Scientist: The target is anthranilate phosphoribosyltransferase: MLTAIVLIDTAPDVIPEVAETVAGLAGVSEVYSVTGRADLVAIVRVRDHDKLADVIADGISKVPGVVRTETLLAFRAYSQVDLEQAFEIGLED

The starting nanobody, numbered sequentially along its chain, is: EVKLVESGGGLVQPGGSLRLSCAASGGDFDRYFMGWYRQTPGKQRDLVADIAANGQTRYGDSVKGRFTISRDNTKNTVYLQMNSLKPEDTAVYYCARKKGWSRYGSTSYVNYWGQGTQVTVSS

Predicted complex (target, then binder):
């Protein structure tokens, strides 16, 4: 299972429409409207690199109103359970 | 070439049910959004229901709870199950292939239309 974080810049005045369309694509798990360097952040989860290209190049990039994308391929995820266990390791014993 | 062929329309009594089917030709069906629209003479086409590539659905207020849209990507087909039909549901129903979700009711993202199937609800 591969995870990618896709930063999306949209055309003016279409952020909600782009967000809803991207959230409806197969392989897109979540879409967030954000502040800062991008308008939207999409979380893509797929089985392999060919599927990743399908979702991003043939899916997200072709959505009306998408101006630019930047993809960050995730190497490793850190979970709340791992952080809680690391905190408990810092306890006495 | 993309073609959309609707079937399943007909005459039904109030309270009855119909199931519309729309067979799509052409590649990449599983990547497209699909929808059902309906039209009475002299009016614009109204969104009945649509379904995203990942299976998420939206419904018009007048059909919520009575109609169900679904898709079968192995058969390149989208369905509309219509239950508890009322006379005001009488219309020509059109299948649509869409490149995304626009504002509710808009047809601006529709790429292709079917030829339509008549649904008539009367006693």
């Amino acid at each position: 299972m591969l995870t990618a974080i896709v930063l999306i810049d949209t055309a003016p005045d279409v952020i909600p429409e782009v967000a809803e369309t991207v959230a409806g694509l197969a392989g897109v798990s979540e879409v967030y409207s954000v502040t800062g360097r991008a308008d939207l952040v999409a979380i893509v989860r797929v089985r392999d690199h060919d599927k990743l290209a399908d979702v991003i190049a043939d899916g997200i990039s072709k959505v009306p109103g998408v101006v630019r994308t930047e993809t960050l391929l995730a190497f490793r995820a850190y979970s709340q359970v791992d952080l809680e266990q690391a905190f408990e390791i810092g306890l006495e014993d | 070439e993309v073609k959309l062929v609707e079937s399943g329309g007909g005459l039904v009594q109030p309270g009855g049910s119909l199931r519309l089917s729309c067979a799509a030709s052409g590649g990449d069906f599983d990547r497209y959004f699909m929808g059902w629209y309906r039209q009475t003479p002299g009016k614009q086409r109204d969104l009945v229901a649509d379904i995203a590539a990942n299976g998420q659905t939206r419904y018009g207020d007048s059909v919520k709870g009575r109609f169900t849209i679904s898709r079968d990507n192995t058969k390149n087909t989208v369905y509309l199950q219509m239950n508890s039909l009322k006379p005001e549901d009488t219309a020509v129903y059109y299948c649509a292939r869409k490149k995304g979700w626009s504002r509710y009711g808009s047809t601006s993202y529709v790429n292709y239309w079917g030829q339509g199937t008549q649904v008539t609800v009367s006693s």

Colleague: All structures and binding effects here are computed, so they are presumably sensible estimates, but not measurements.

Scientist: The first step changes the binder's arginine 31 to phenylalanine, in CDR1. What happens?

Colleague: Arg31 lies against target Asp58 and forms a salt bridge with it. Computed binding goes down. No reliable pose emerges, plausibly because a neutral ring cannot replace the charge pairing.

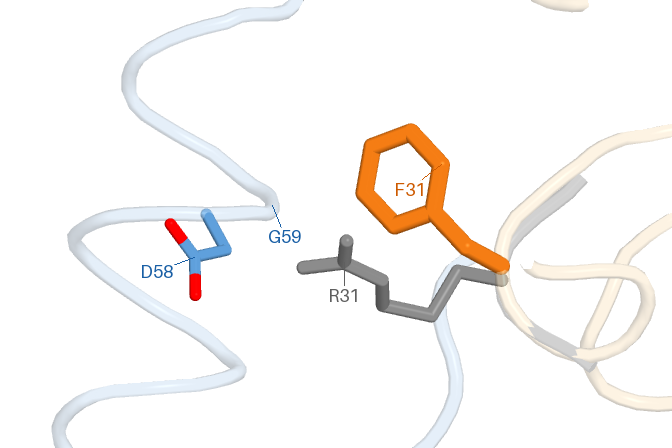
Arginine 31 to phenylalanine, overlaid on the earlier pose near target Asp58 and Gly59, with the old side chain gray, the new orange and target residues blue. Dashes in these pictures mark polar contacts in a single prediction; the text goes by what most predictions agree on, which may be fewer bonds.

Scientist: What about alanine 53 to proline in CDR2, with arginine 103 to phenylalanine in CDR3?

Colleague: Ala53 shares a backbone hydrogen bond with target Gly24, and Arg103 forms a salt bridge with target Glu17. The pair is predicted to be strongly deleterious. Its placement is uncertain, though proline lacks the backbone NH and phenylalanine the charge, so either might contribute.

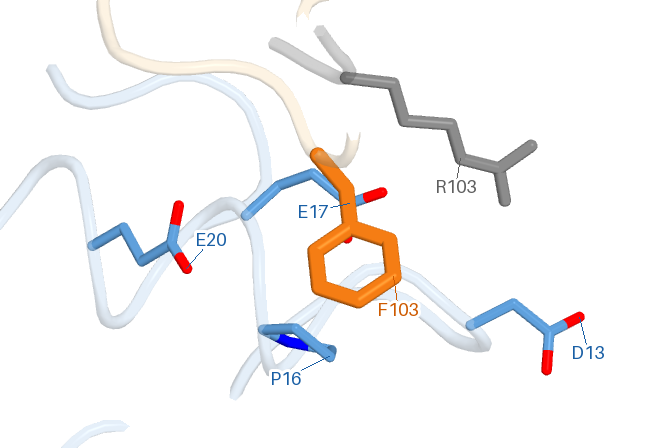
Arginine 103 to phenylalanine, near target Glu17 and Glu20.

Scientist: And arginine 31 to phenylalanine together with arginine 103 to phenylalanine?

Colleague: These arginines pair with target Asp58 and Glu17, respectively. Computed binding drops steeply, leaving no dependable pose. Removing both charges may cost too much on this acidic surface.

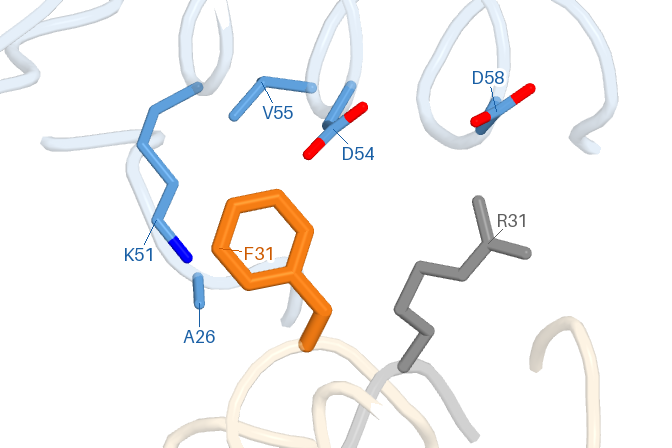
Arginine 31 to phenylalanine, near target Asp54, Val55 and Asp58.

Scientist: How about alanine 53 to leucine, plus tyrosine 109 to phenylalanine in CDR3?

Colleague: Ala53 bonds to target Gly24, while Tyr109 only grazes target Glu17, Thr21 and Pro64. This step is expected to reduce affinity. The new contacts are unclear; leucine's bulk or the missing hydroxyl could be responsible.

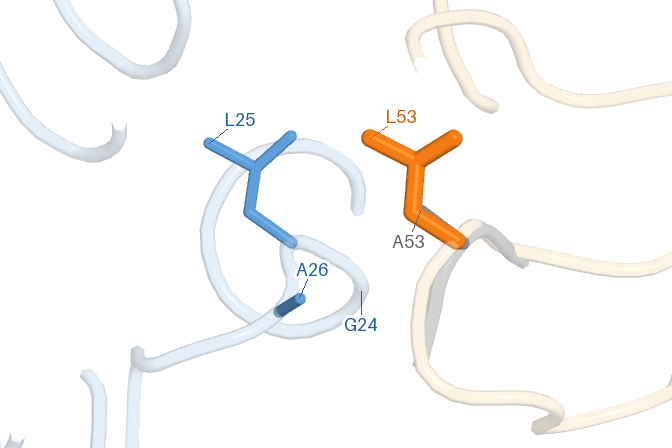
Alanine 53 to leucine, beside target Gly24, Leu25 and Ala26.

Scientist: What comes of phenylalanine 33 to isoleucine in CDR1 and glutamine 56 to tyrosine in CDR2?

Colleague: Phe33 rests on target Thr21 and Gly24, and Gln56 brushes target Ala23 and Gly24. Computed binding goes down sharply, without a convincing pose. A flat ring may cover the helix at glycine better than a branched chain does, but the tyrosine could also matter.

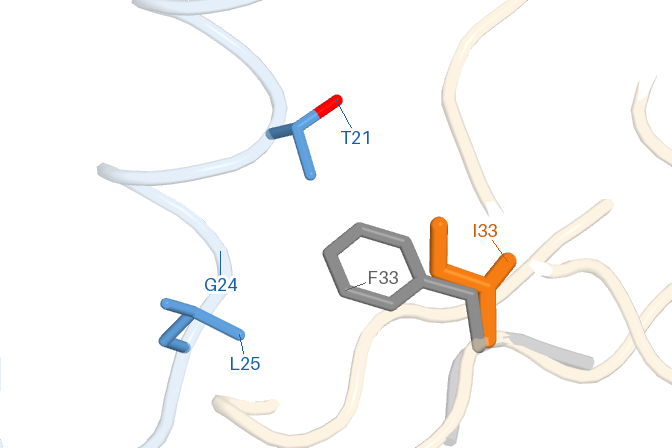
Phenylalanine 33 to isoleucine, overlaid on the earlier pose near target Thr21 and Gly24.

Scientist: What does alanine 53 to proline do alone?

Colleague: Ala53 has that backbone bond to target Gly24. The substitution is predicted to be about neutral, so the starting design remains the current lead. Pro53 gives up the bond and leans on target Leu25, perhaps an even trade for nonpolar contact.

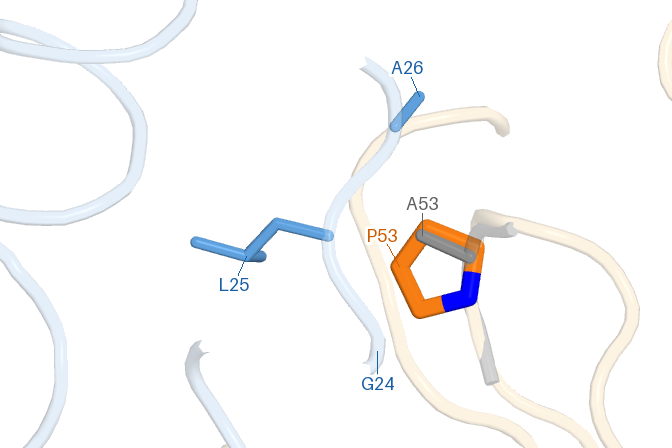
Alanine 53 to proline, beside target Gly24 and Leu25.

Scientist: Take alanine 52 to leucine with asparagine 54 to isoleucine, both in CDR2.

Colleague: Both original residues sit against target Gly24, and Asn54 hydrogen bonds to the target backbone at Ala23 and Gly24. A large loss of affinity is expected. The binder cannot be placed reliably; leucine may crowd a close fit, and isoleucine's side chain cannot hydrogen bond.

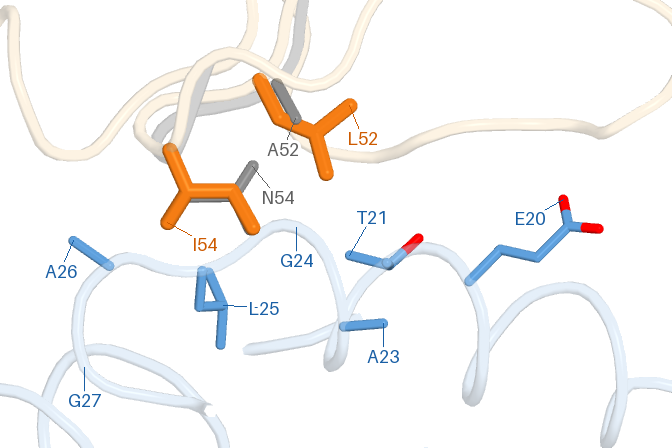
Alanine 52 to leucine and asparagine 54 to isoleucine, overlaid on the earlier pose near target Ala23 and Gly24.

Scientist: And arginine 31 to leucine with tyrosine 109 to asparagine?

Colleague: Arg31 pairs with target Asp58, whereas Tyr109 skims the target surface. The prediction is strongly deleterious, with no settled pose. Losing the salt bridge is again a suspect, although this step doesn't isolate it.

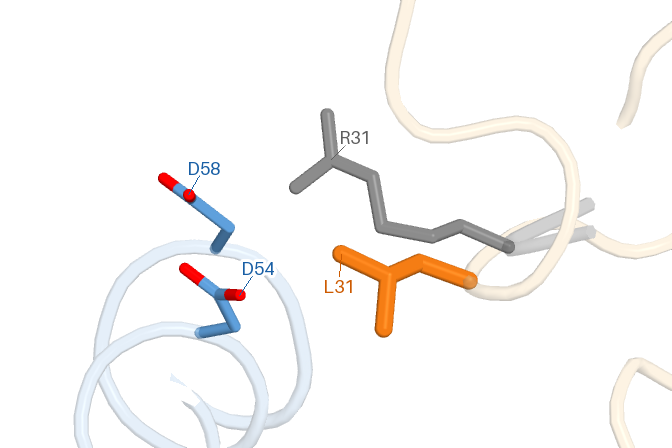
Arginine 31 to leucine, near target Asp54 and Asp58.

Scientist: What about asparagine 54 to glycine, with serine 102 to tyrosine in CDR3?

Colleague: Asn54 holds the target backbone at Ala23 and Gly24, and Ser102 hardly reaches target Glu17. Computed binding falls a long way, and the contacts become uncertain. Glycine removes the side-chain amide and may loosen the loop, while tyrosine may not fit.

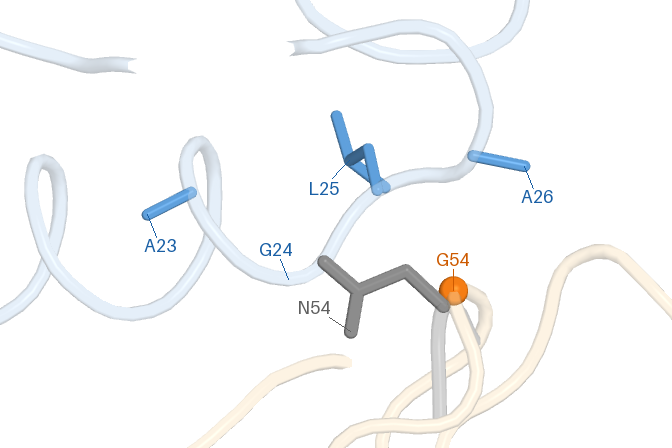
Asparagine 54 to glycine, beside target Ala23 and Gly24.

Scientist: How does phenylalanine 33 to tyrosine fare alongside lysine 99 to histidine in CDR3?

Colleague: Phe33 covers target Thr21 and Gly24, and Lys99 lies against target Pro64. Together the substitutions are expected to reduce affinity greatly. Without a trustworthy pose, I can only suggest an awkwardly buried hydroxyl or a poorly fitting histidine ring.

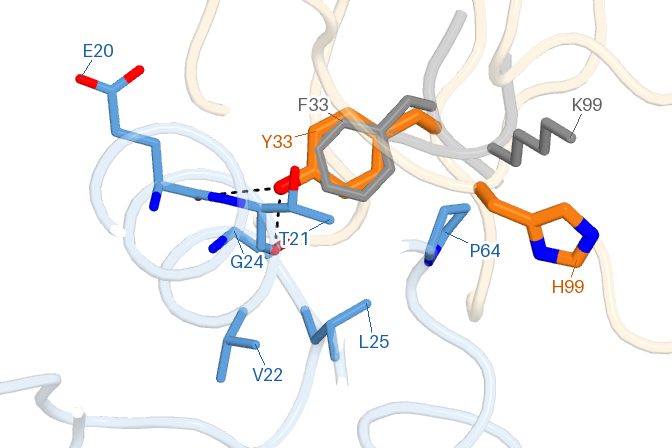
Phenylalanine 33 to tyrosine and lysine 99 to histidine, with target Thr21, Gly24 and Pro64.

Scientist: And lysine 98 to alanine with arginine 103 to phenylalanine, both in CDR3?

Colleague: Lys98 has no consistent target contact, and Arg103 pairs with target Glu17. Computed binding goes up, making this the current lead. Phe103 lies against target Glu17 and Glu20, presumably along their methylene groups. Binder Trp101 trades its backbone hydrogen bond to target Thr21 for a bond to the backbone of target Glu20, and nestles against both residues. Binder Arg31 loses some contact with target Asp58 but keeps its salt bridge.

Ala98 has no consistent contact either. Since Phe103 fares poorly in the earlier combinations, Ala98 may help indirectly by reshaping the loop, but neither substitution is isolated.

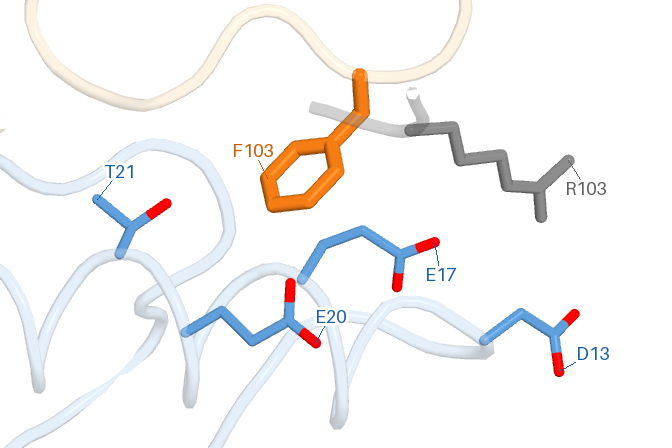
Arginine 103 to phenylalanine, near target Glu17, Glu20 and Thr21.

Scientist: What does alanine 53 to proline do on this lead?

Colleague: Ala53 still bonds to the backbone of target Gly24. Here the substitution is predicted to be highly deleterious, and no clear pose results. The contacts don't explain the difference from its earlier neutral outcome.

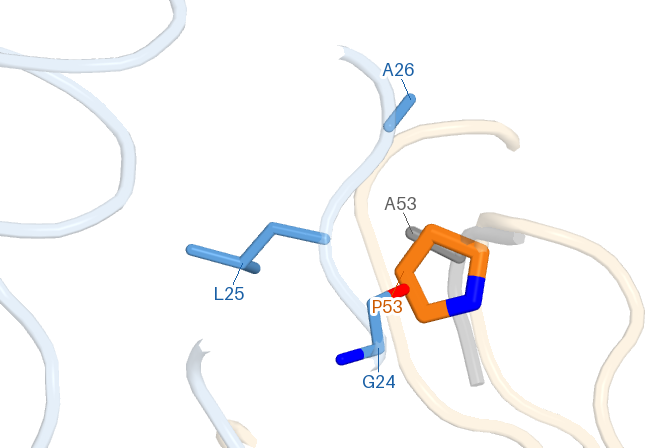
Alanine 53 to proline, near target Gly24, Leu25 and Ala26.

Scientist: How about lysine 99 to leucine with tyrosine 109 to asparagine?

Colleague: In the current lead, both original residues press against target Pro64. This step is expected to enhance affinity, and both substitutions are kept. Leu99 maintains the contact, Asn109 only brushes the proline, and a salt bridge between binder Arg58 and target Glu20 disappears. Leucine may suit the nonpolar proline ring better than lysine, though the smaller residue at 109 could also contribute.

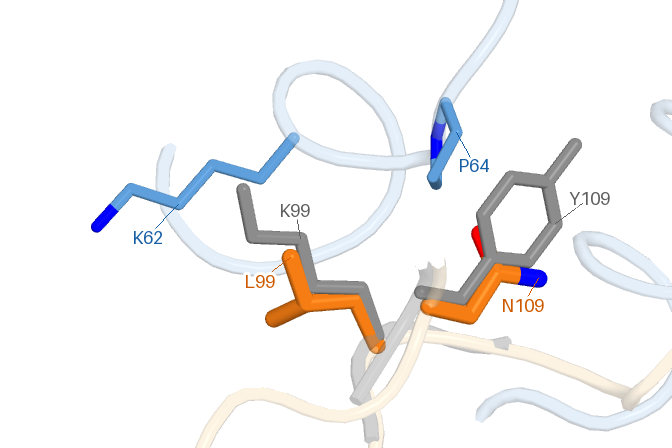
Lysine 99 to leucine and tyrosine 109 to asparagine, near target Lys62 and Pro64.

Scientist: What follows from phenylalanine 33 to valine, plus tyrosine 104 to phenylalanine in CDR3?

Colleague: Phe33 sits over target Thr21 and Gly24, while Tyr104 hydrogen bonds to target Glu17. Computed binding goes far down. The pose is unresolved, but valine covers less surface and phenylalanine lacks the hydroxyl, so either loss might matter.

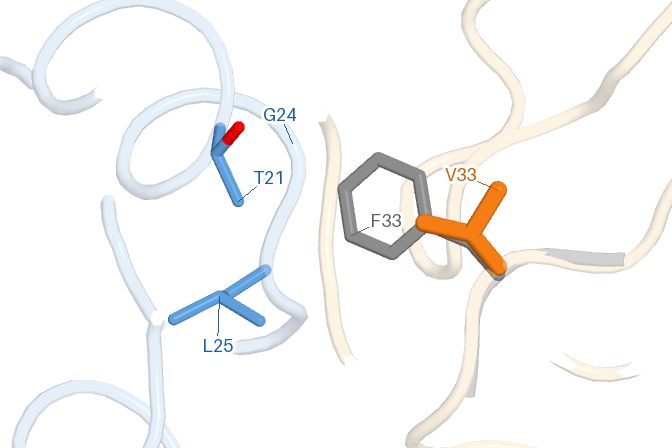
Phenylalanine 33 to valine, overlaid on the earlier pose near target Thr21 and Gly24.

Scientist: And alanine 53 to proline, with Leu99 and Asn109 in place?

Colleague: Ala53 again starts with its backbone bond to target Gly24. The substitution is predicted to be beneficial and joins the current lead. Pro53 rests on target Leu25 instead, and binder Arg58 regains its salt bridge with target Glu20. Proline may stiffen CDR2 in a shape whose value depends on CDR3, which would fit its differing outcomes.

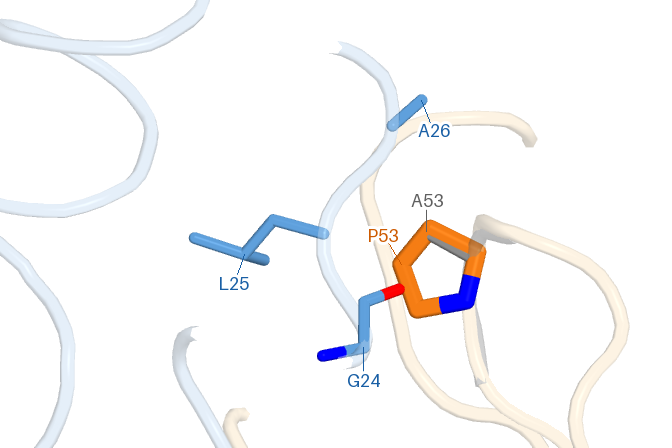
Alanine 53 to proline, alongside target Gly24 and Leu25.

Scientist: What about tryptophan 101 to lysine with phenylalanine 103 to tyrosine, in CDR3?

Colleague: Trp101 covers target Glu20 and Thr21 and bonds to the Glu20 backbone; Phe103 contacts target Glu17 and Glu20. The pair is expected to reduce affinity substantially, and no reliable pose remains. Lysine's charge may not compensate for the lost indole, or the added hydroxyl may fit badly.

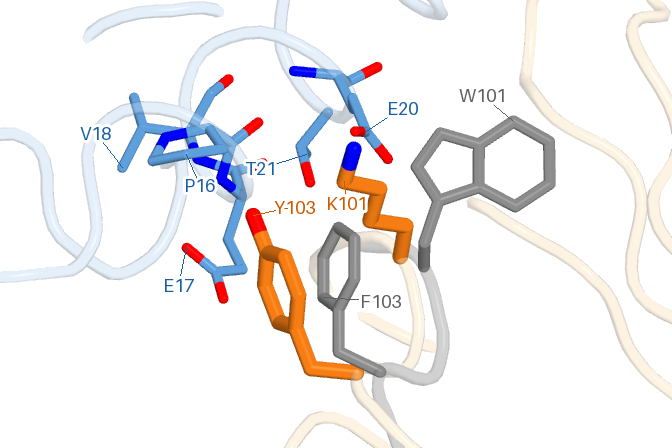
Tryptophan 101 to lysine and phenylalanine 103 to tyrosine, overlaid on the earlier pose near target Glu17, Glu20 and Thr21.

Scientist: Which design is best overall?

Colleague: The one carrying Pro53, Ala98, Leu99, Phe103 and Asn109. Its computed binding is far above the starting design's, with moderate confidence in the modelled interface. Its sequence is: EVKLVESGGGLVQPGGSLRLSCAASGGDFDRYFMGWYRQTPGKQRDLVADIAPNGQTRYGDSVKGRFTISRDNTKNTVYLQMNSLKPEDTAVYYCARALGWSFYGSTSNVNYWGQGTQVTVSS

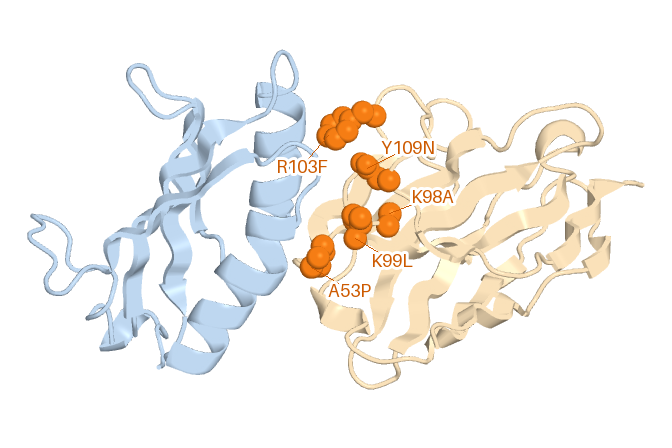
The final complex, with the target pale blue, the binder pale orange and side chains that differ from the start as orange spheres.

Scientist: So what does this target want from a binder?

Colleague: The predictions favor aromatic rings along the target helix from Glu17 to Gly24, supplied by binder Phe33, Trp101 and Phe103. Binder Arg31 and Arg58 provide positive charges for target Asp58 and Glu20, respectively. Near target Gly24, the favored binder residues are a small Ala52 and a hydrogen-bonding Asn54, while nonpolar Leu99 and Pro53 meet target Pro64 and Leu25.

The predictions argue against a hydrophobic replacement for Arg31. They also disfavor replacing Phe33, Asn54 or Trp101, or enlarging Ala52, though that evidence comes only from paired substitutions. Pro53, Phe103 and Asn109 each appear in both predicted gains and losses, so they are favored only in combination with suitable residues elsewhere in the loops.